# A helical minibinder against a SWIM-type domain

A binder for this site on a SWIM-type domain-containing protein from Morganellaceae faces a chemically mixed surface. Hydrophobic side chains lie on β-strands beside charged and hydroxyl-bearing ones, with polar loops nearby. The problem is to cover the nonpolar groups without depriving their neighbours of hydrogen-bond partners.

Target sequence: MTFKLQALSSNKQDVYDVEVFEISGQVGVSCNCPANTFCKHIGALFTGKTGVIFPAELNNENDINSSVNLLQSSGLTKKYESLMTELDELKVEYKENTAAIKNELNNLCVPTI

Starting binder, 68 residues: GAEAELRRYRRMLRELAARILRETGDENLYGFVRHLAESVTPEEAPEAFRISLRILRNRHNSVFRRLQ

Computed backbone of the complex, before any changes:
């Protein structure tokens, strides 16, 4: 079973083929965009925020909803959410550590009294 | 018949899986395509092969082109 969707590029000049499938009990997703990896088009299906990337004029709404639901029911959406939480925590740590170091550098510029 | 066609698709899937592992080292894609070779129903077999080729093209385009 395969749902075939059409995704828009950011500049709306290109259309990519996105497929969400379940075959022999295995669920997956594929996109032919130039990223060749996990891309924002696939990410939109995991977040359910599909309206801009999967416009109604290019897609069957039932197929979009079935795709999102299949990813959720397979457990893939929970794994996505966990990985994105982990990534976000690393970004926050990097920002905080960077800011602390920059503050120390600024302190070199001002005499201590 | 249908049984002979299923056997042909299973053989094609096994061969594709072996080539994926040999040419790309992508163990996850290999495992998925190998699983399909052993588990597809007759109804699923053409779609499974098509999807396997599409994924290979999308993730390993140079290897896909050499299958031409």
């Amino acid at each position: 079973m395969t749902f075939k969707l059409q995704a828009l590029s950011s500049n709306k000049q290109d259309v990519y083929d996105v497929e969400v499938f379940e075959i022999s009990g295995q669920v997956g997703v594929s996109c032919n965009c130039p990223a060749n990896t996990f891309c924002k088009h696939i990410g939109a299906l995991f977040t359910g925020k599909t309206g801009v990337i999967f416009p109604a004029e290019l897609n069957n709404e039932n197929d979009i909803n079935s795709s999102v639901n299949l990813l959720q029911s397979s457990g893939l959406t929970k794994k996505y959410e966990s990985l994105m939480t982990e990534l976000d925590e690393l970004k926050v740590e990097y920002k905080e550590n960077t800011a602390a170091i920059k503050n120390e550098l600024n302190n070199l510029c001002v005499p201590t009294i | 018949g249908a049984e002979a066609e299923l056997r042909r698709y299973r053989r094609m899937l096994r061969e594709l899986a072996a080539r994926i592992l040999r040419e790309t080292g992508d163990e996850n894609l290999y495992g998925f395509v190998r699983h399909l070779a052993e588990s597809v129903t007759p109804e699923e077999a053409p779609e499974a092969f098509r999807i396997s080729l599409r994924i290979l093209r999308n993730r390993h385009n140079s290897v896909f082109r050499r299958l031409q």

All structures and outcomes here are computed, with effects on binding judged from predicted complexes rather than measured.

At the start, the binder's second and third helices meet over the target's Phe21 and Ile23, while polar binder residues reach toward Thr2, Glu19, Ser24 and Ser30 of the target. Each step makes one or more substitutions in the best design so far and is compared with it.

## Around the target's Ser24 and Thr2

Changing Glu3 to Gln and His35 to Phe in the binder is expected to raise affinity for the target. Position 3, in the first helix, makes no lasting contact either way. In the second helix, His35 hydrogen-bonds to the backbone of the target's Ser24 and rests against Gln26, whereas Phe35 lies against both residues. Binder Ser39 and Asn58 also lose hydrogen bonds involving backbone atoms, while Glu44 and Asn58 gain close contact with the target's Ser24 and Cys31, respectively. Nonpolar coverage may be worth more here than the lost bonds, although the substitutions are not tested separately. Both are carried forward.

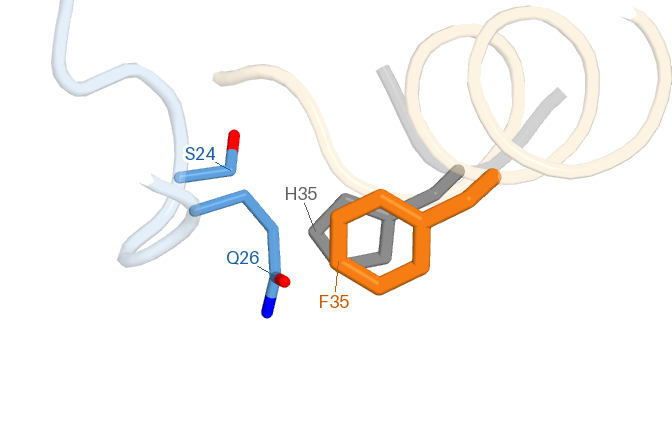
His35 to Phe beside the target's Ser24 and Gln26, with the old side chain in gray, the new one in orange and target residues in blue. Throughout, dashed lines are the polar contacts of just the one model drawn; a bond that most other predictions lack is treated as absent in the text.

With Val40 to Arg and Glu47 to Tyr, the binder likely ranks far below the best design so far. Val40, in a loop, only grazes the target's Ile23 and Ser24, while Glu47, in the third helix, hydrogen-bonds to the target's Thr2. The variant cannot be placed reliably on the target, so its contacts are unknown. Added bulk or the loss of the carboxylate could be responsible, and the pair is dropped.

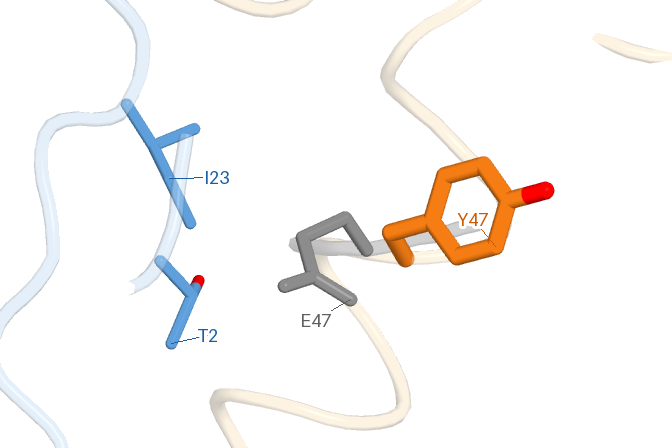
Glu47 to Tyr near the target's Thr2 and Ile23, with the variant laid onto the earlier design's pose.

Assessed alone, Glu47 to Gln gives a binder predicted to underperform the best design so far by a wide margin. Gln47 keeps the hydrogen bond to the target's Thr2 and adds one to the backbone of Met1, so the contacts do not explain the decline. Since glutamine has nearly the shape of glutamate, the negative charge is probably what matters. Glu47 stays.

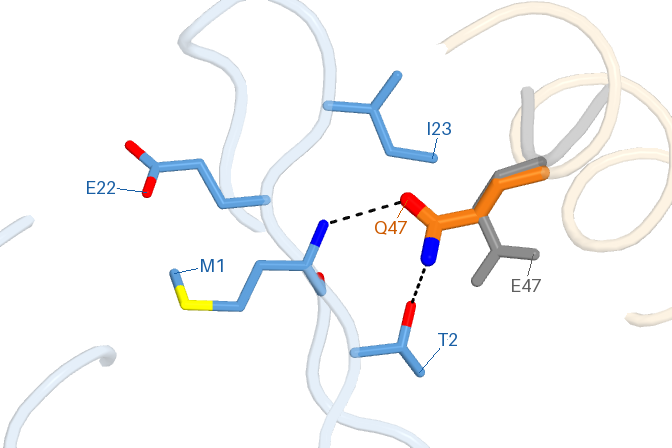
Glu47 to Gln with the target's Met1, Thr2, Glu22 and Ile23.

## The Phe21 and Ile23 patch and its rim

Against the target, Leu36 to Gln with Ile51 to Leu makes for a much worse predicted binder. Before the change, Leu36 in the second helix touches the target's Ile23, and Ile51 in the third covers both Phe21 and Ile23. Afterward, the model finds no dependable binding arrangement. A polar amide at position 36 would be a poor partner for isoleucine, but this step alone cannot assign the cause. The variant is set aside.

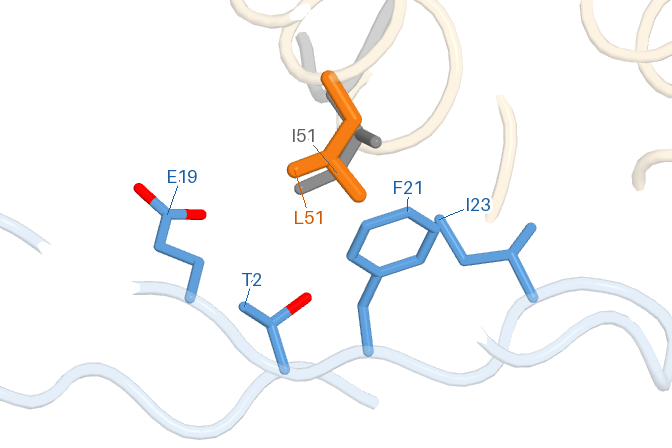
Ile51 to Leu among the target's Thr2, Glu19, Phe21 and Ile23.

Changing Phe35 to Asn is expected to lower affinity. The ring lies across the target's Ser24 and Gln26, whereas the short amide only brushes Gln26. Binder Asn58 also loses contact with the target's Cys31. New hydrogen bonds from binder Ser39 to Ser24, and from binder Arg54 to the backbones of Asp17 and Ser30, do not compensate. This suggests that position 35 contributes mainly by covering surface, and Phe35 is retained.

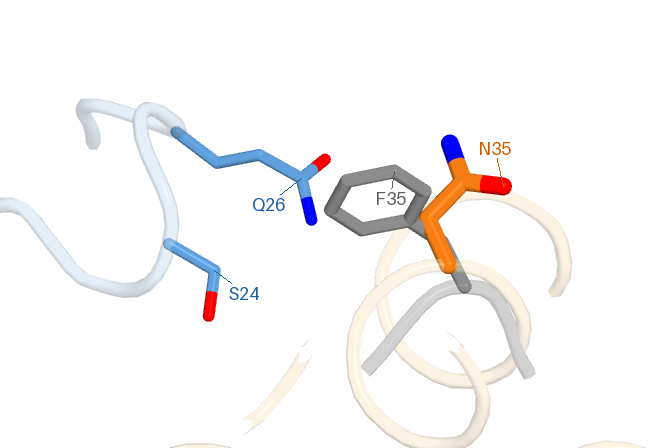
Phe35 to Asn beside the target's Ser24 and Gln26.

With Glu47 to Lys and Arg50 to Leu, the binder likely ranks below the best design so far. Lys47 loses the hydrogen bond to the target's Thr2 and only skims Met1 and Thr2. Arg50, one helical turn along, forms a salt bridge with the target's Glu19 despite lying near the positive Lys4, whereas Leu50 makes no persistent contact. Binder Arg54 now lies near Lys4, so like charges still meet there. The lost polar pairings plausibly account for the decline, and neither substitution is kept.

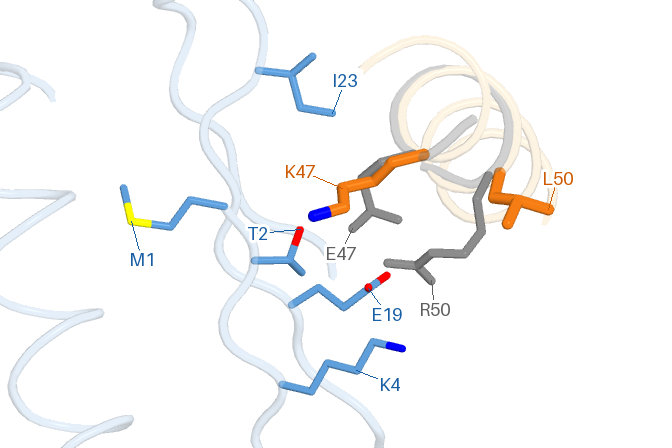
Glu47 to Lys and Arg50 to Leu with the target's Met1, Thr2, Lys4, Glu19 and Ile23.

When Phe32 to Tyr and Glu44 to Leu are assessed together, the binder is predicted to fall far short of the best design so far. Phe32, in the second helix, sits against the target's Phe21 and Gln26. Glu44, in the third, touches Ile23 and Ser24 and hydrogen-bonds to both the side chain and backbone of Ser24. The variant has no trustworthy placement. Leucine cannot make those bonds, and tyrosine brings a hydroxyl toward a hydrophobic patch, so either could be at fault. Both are discarded.

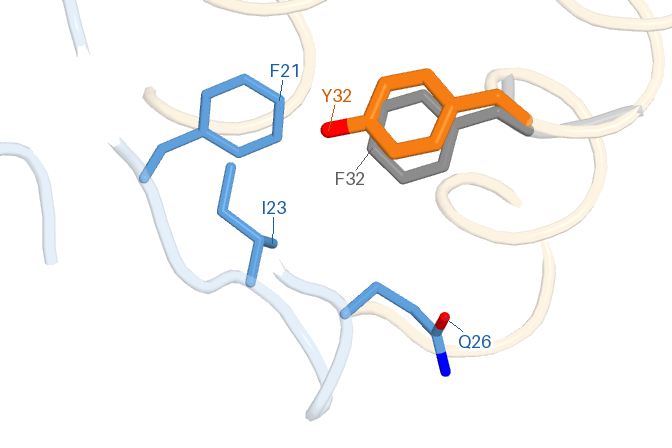
Phe32 to Tyr near the target's Phe21, Ile23 and Gln26, with the variant laid onto the earlier design's pose.

Combining Leu36 to Ser, Ala48 to Pro, Arg50 to Lys and Asn58 to Trp makes for a much worse binder in the prediction. The original residues all face the target: Leu36 meets Ile23, Ala48 grazes it, Arg50 pairs with Glu19, and Asn58 hydrogen-bonds to Ser30 while resting against Cys31 and Asn32. No reliable complex emerges after the change. Serine removes nonpolar surface, proline can disrupt the third helix, lysine alters the salt-bridge geometry and tryptophan may crowd a polar site. These effects cannot be separated, and the set is dropped.

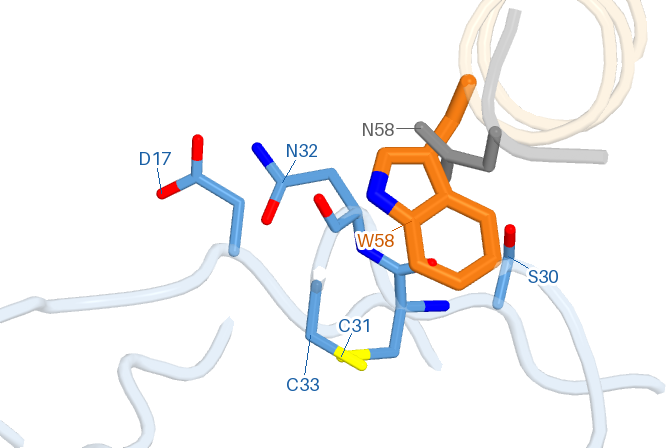
Asn58 to Trp near the target's Asp17, Ser30, Cys31, Asn32 and Cys33, with the variant laid onto the earlier design's pose.

On its own, Ile51 to Leu is expected to raise affinity. Both side chains contact the target's Phe21 and Ile23, so the gain involves no new partner. Leucine branches farther from the backbone and generally suits helices better, which may improve either the fit or the helix itself. The result also points to Gln36 as the likely problem in the earlier pairing with Leu51. Leu51 is carried forward.

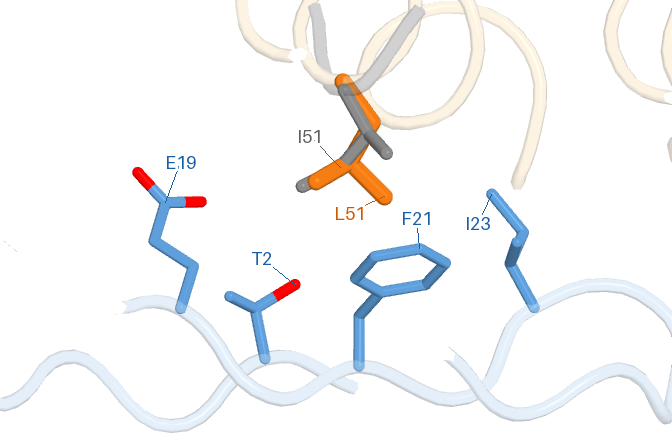
Ile51 to Leu among the target's Thr2, Glu19, Phe21 and Ile23.

With Glu44 to Phe and Ile55 to Leu, the binder likely ranks far below the best design so far. Glu44 supplies hydrogen bonds to the target's Ser24, and Ile55, in the third helix, touches Phe21. The model cannot settle the variant on the target. This is the same result seen when Leu44 was present, which suggests that Ser24 needs a polar partner here, although neither variant isolates position 44. Glu44 and Ile55 remain.

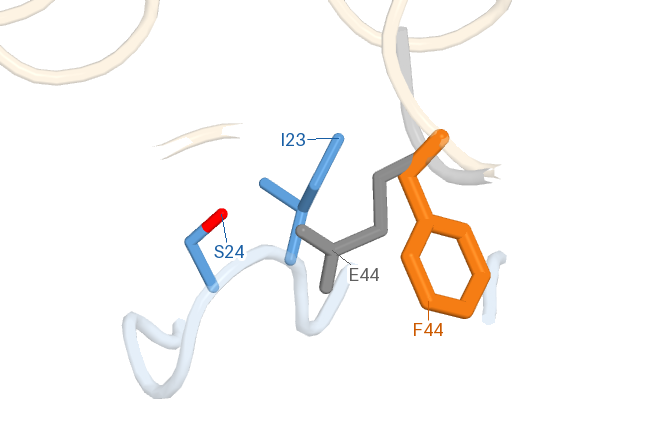
Glu44 to Phe beside the target's Ile23 and Ser24.

Assessed singly, Phe32 to Met leaves the binder well behind the best design so far in the prediction. Met32 holds neither of the ring's contacts with the target's Phe21 and Gln26, and binder Asn58 loses touch with Cys31. Binder Ser39, Ala48 and Arg54 gain contacts with Ser24, Ile23 and Asp17, respectively, without making up the loss. Hydrophobicity alone seems insufficient, and a flat, wholly nonpolar ring probably fits best. Phe32 stays.

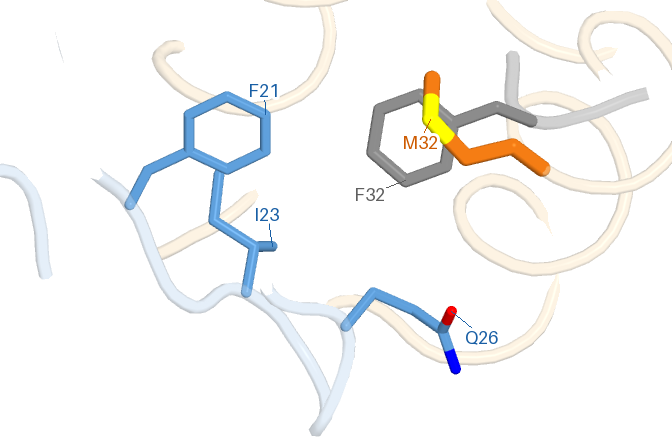
Phe32 to Met with the target's Phe21, Ile23 and Gln26.

## The polar edges and the supporting helices

Arg54 to Tyr with Asn58 to Arg makes for a much worse predicted binder. In the best design so far, Arg54 forms salt bridges with the target's Asp17 and Glu19, and Asn58 fits against Ser30, Cys31 and Asn32. The variant's position on the target is too uncertain to show new contacts. Tyrosine removes the charge facing the acidic pair, and an arginine one turn along may be unable to replace it or too long for the asparagine's site. The pair is not kept.

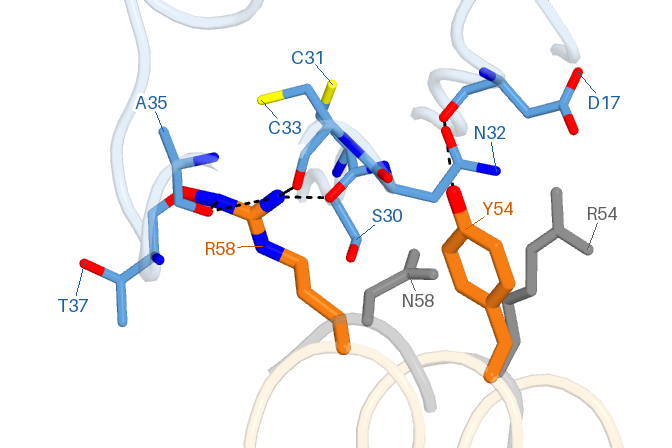
Arg54 to Tyr and Asn58 to Arg with the target's Asp17, Ser30, Cys31, Asn32, Cys33, Ala35 and Thr37.

Together, Gly1 to Ser, Leu29 to Phe, Ser39 to Asn and Phe49 to Leu are expected to raise affinity. Positions 1, 29 and 49 have no sustained contact with the target before or after, and Asn39, like Ser39, only grazes the target's Ser24. The visible difference is that binder Phe32 now also reaches the target's Ile23. Changed packing within the second and third helices may position that ring better, but no single substitution can be credited. All four are carried forward.

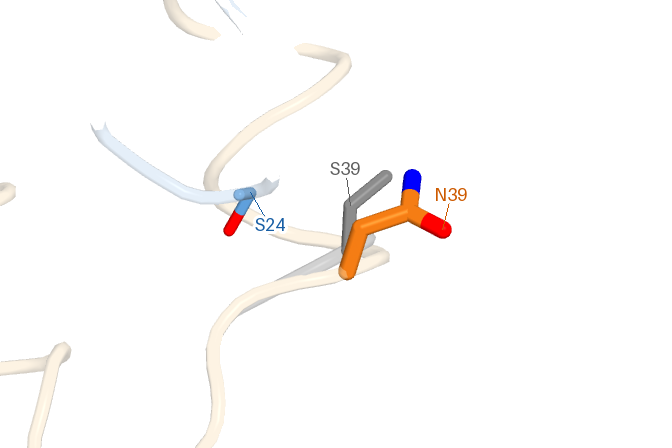
Ser39 to Asn beside the target's Ser24.

With Glu47 to Arg, the binder likely ranks far below the best design so far. At this stage Glu47 hydrogen-bonds to the target's Thr2, touches Ile23 and lies near the like-charged Glu19. Arg47 keeps the Thr2 and Ile23 contacts and adds a hydrogen bond to the backbone of Glu22. However, binder Arg50 loses its salt bridge with Glu19, and Arg54 loses its own with Asp17. Every variant lacking Glu47 fares worse, so its carboxylate may help orient the neighbouring arginines. It is retained.

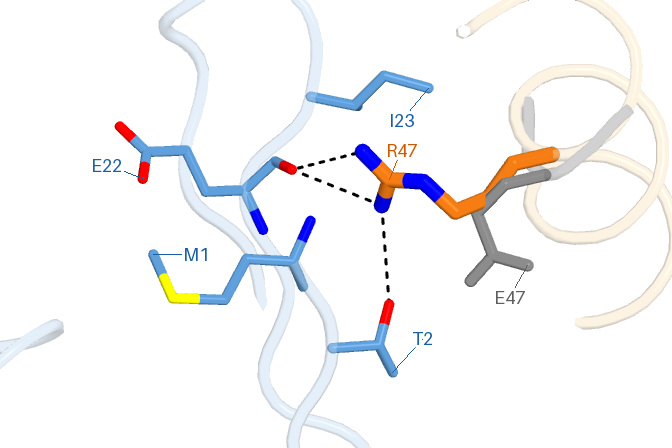
Glu47 to Arg with the target's Met1, Thr2, Glu22 and Ile23.

Assessed as a group, Asn28 to Glu, Glu43 to Ala, Leu51 to Ile and Arg57 to Glu are predicted to perform much worse than the best design so far. Positions 28, 43 and 57 make no stable contact in either form, and Ile51 still touches the target's Phe21 and Ile23. Elsewhere, binder Phe32 loses contact with Ile23, and Asn58 with Cys31. Undoing the favourable Leu51 probably contributes, and added negative charge may also be unwelcome near the target's acidic residues. None of the group is kept.

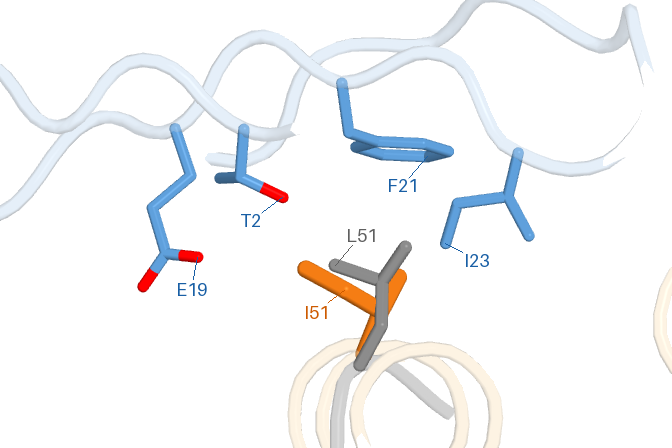
Leu51 to Ile among the target's Thr2, Glu19, Phe21 and Ile23.

Against the target, Phe64 to Tyr makes for an essentially unchanged binder in the prediction. Neither ring engages the target from this position in the fourth helix, which probably explains why the added hydroxyl matters little. The design keeps Phe64.

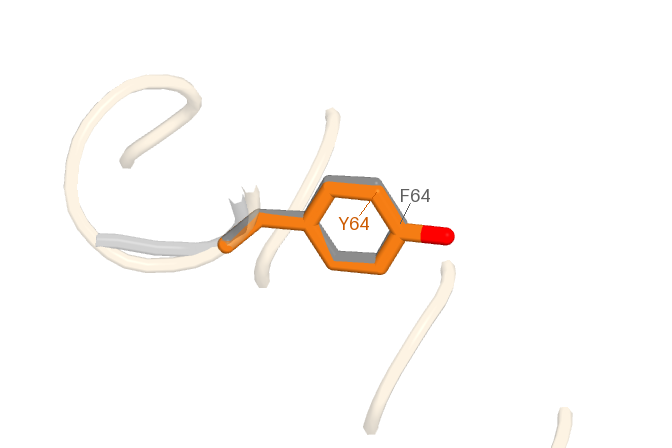
Phe64 to Tyr, with no target residue close enough to be drawn.

Changing Arg54 to Lys and Asn58 to Ser is expected to lower affinity sharply. Lys54 keeps the salt bridge with the target's Glu19 and hydrogen-bonds to Ser30 and the backbone of Asp17, but it no longer pairs with the Asp17 carboxylate. Ser58 hydrogen-bonds to the backbone of Cys31, giving up the asparagine's bond to Ser30 and its fit against Cys31 and Asn32. Binder Phe32 also loses contact with Ile23. Arginine's broad guanidinium may be needed to span both acids, or serine may be too small. Neither substitution is adopted.

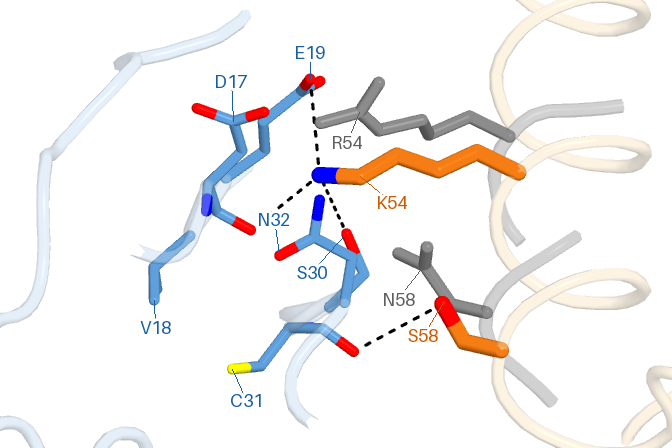
Arg54 to Lys and Asn58 to Ser with the target's Asp17, Val18, Glu19, Ser30, Cys31 and Asn32.

## The complete interface

The best design overall carries Ser1, Gln3, Phe29, Phe35, Asn39, Leu49 and Leu51. It is predicted to bind far better than the starting design, and its interface is modelled with confidence.

Final binder: SAQAELRRYRRMLRELAARILRETGDENFYGFVRFLAENVTPEEAPEALRLSLRILRNRHNSVFRRLQ

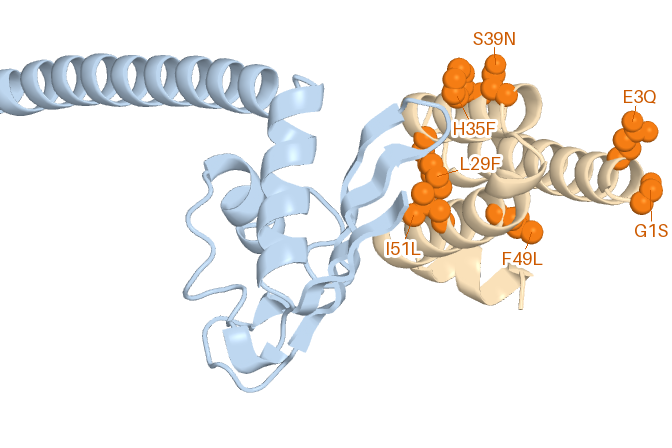
The whole final complex, with the target in pale blue, the binder in pale orange and side chains that differ from the start as orange spheres.

## What the target wants from a binder

The predictions favor a hydrophobic cover over the target's Phe21 and Ile23, formed by binder Phe32, Leu36, Leu51 and Ile55. Shape matters within it: phenylalanine is preferred to methionine at 32, and leucine to isoleucine at 51. Phe35 extends the cover across the target's Ser24 and Gln26, where a small amide does less well.

Around this centre, the predictions favor specific polar partners. Binder Glu44 hydrogen-bonds to Ser24, Glu47 to Thr2 and Asn58 to Ser30, while Arg50 pairs with Glu19 and Arg54 with both Asp17 and Glu19. The case for an acid at 47 rests on single substitutions, whereas the preferences at 36, 44, 50, 54, 55 and 58 are inferred from combined ones.

The changes to avoid, on these predictions, are neutralizing or reversing the charge at 47, putting polar residues at 36 or hydrophobic ones at 44, and replacing the Arg54 and Asn58 pair. New hydrogen bonds are not expected to repay the loss of a well-fitted ring or a salt bridge.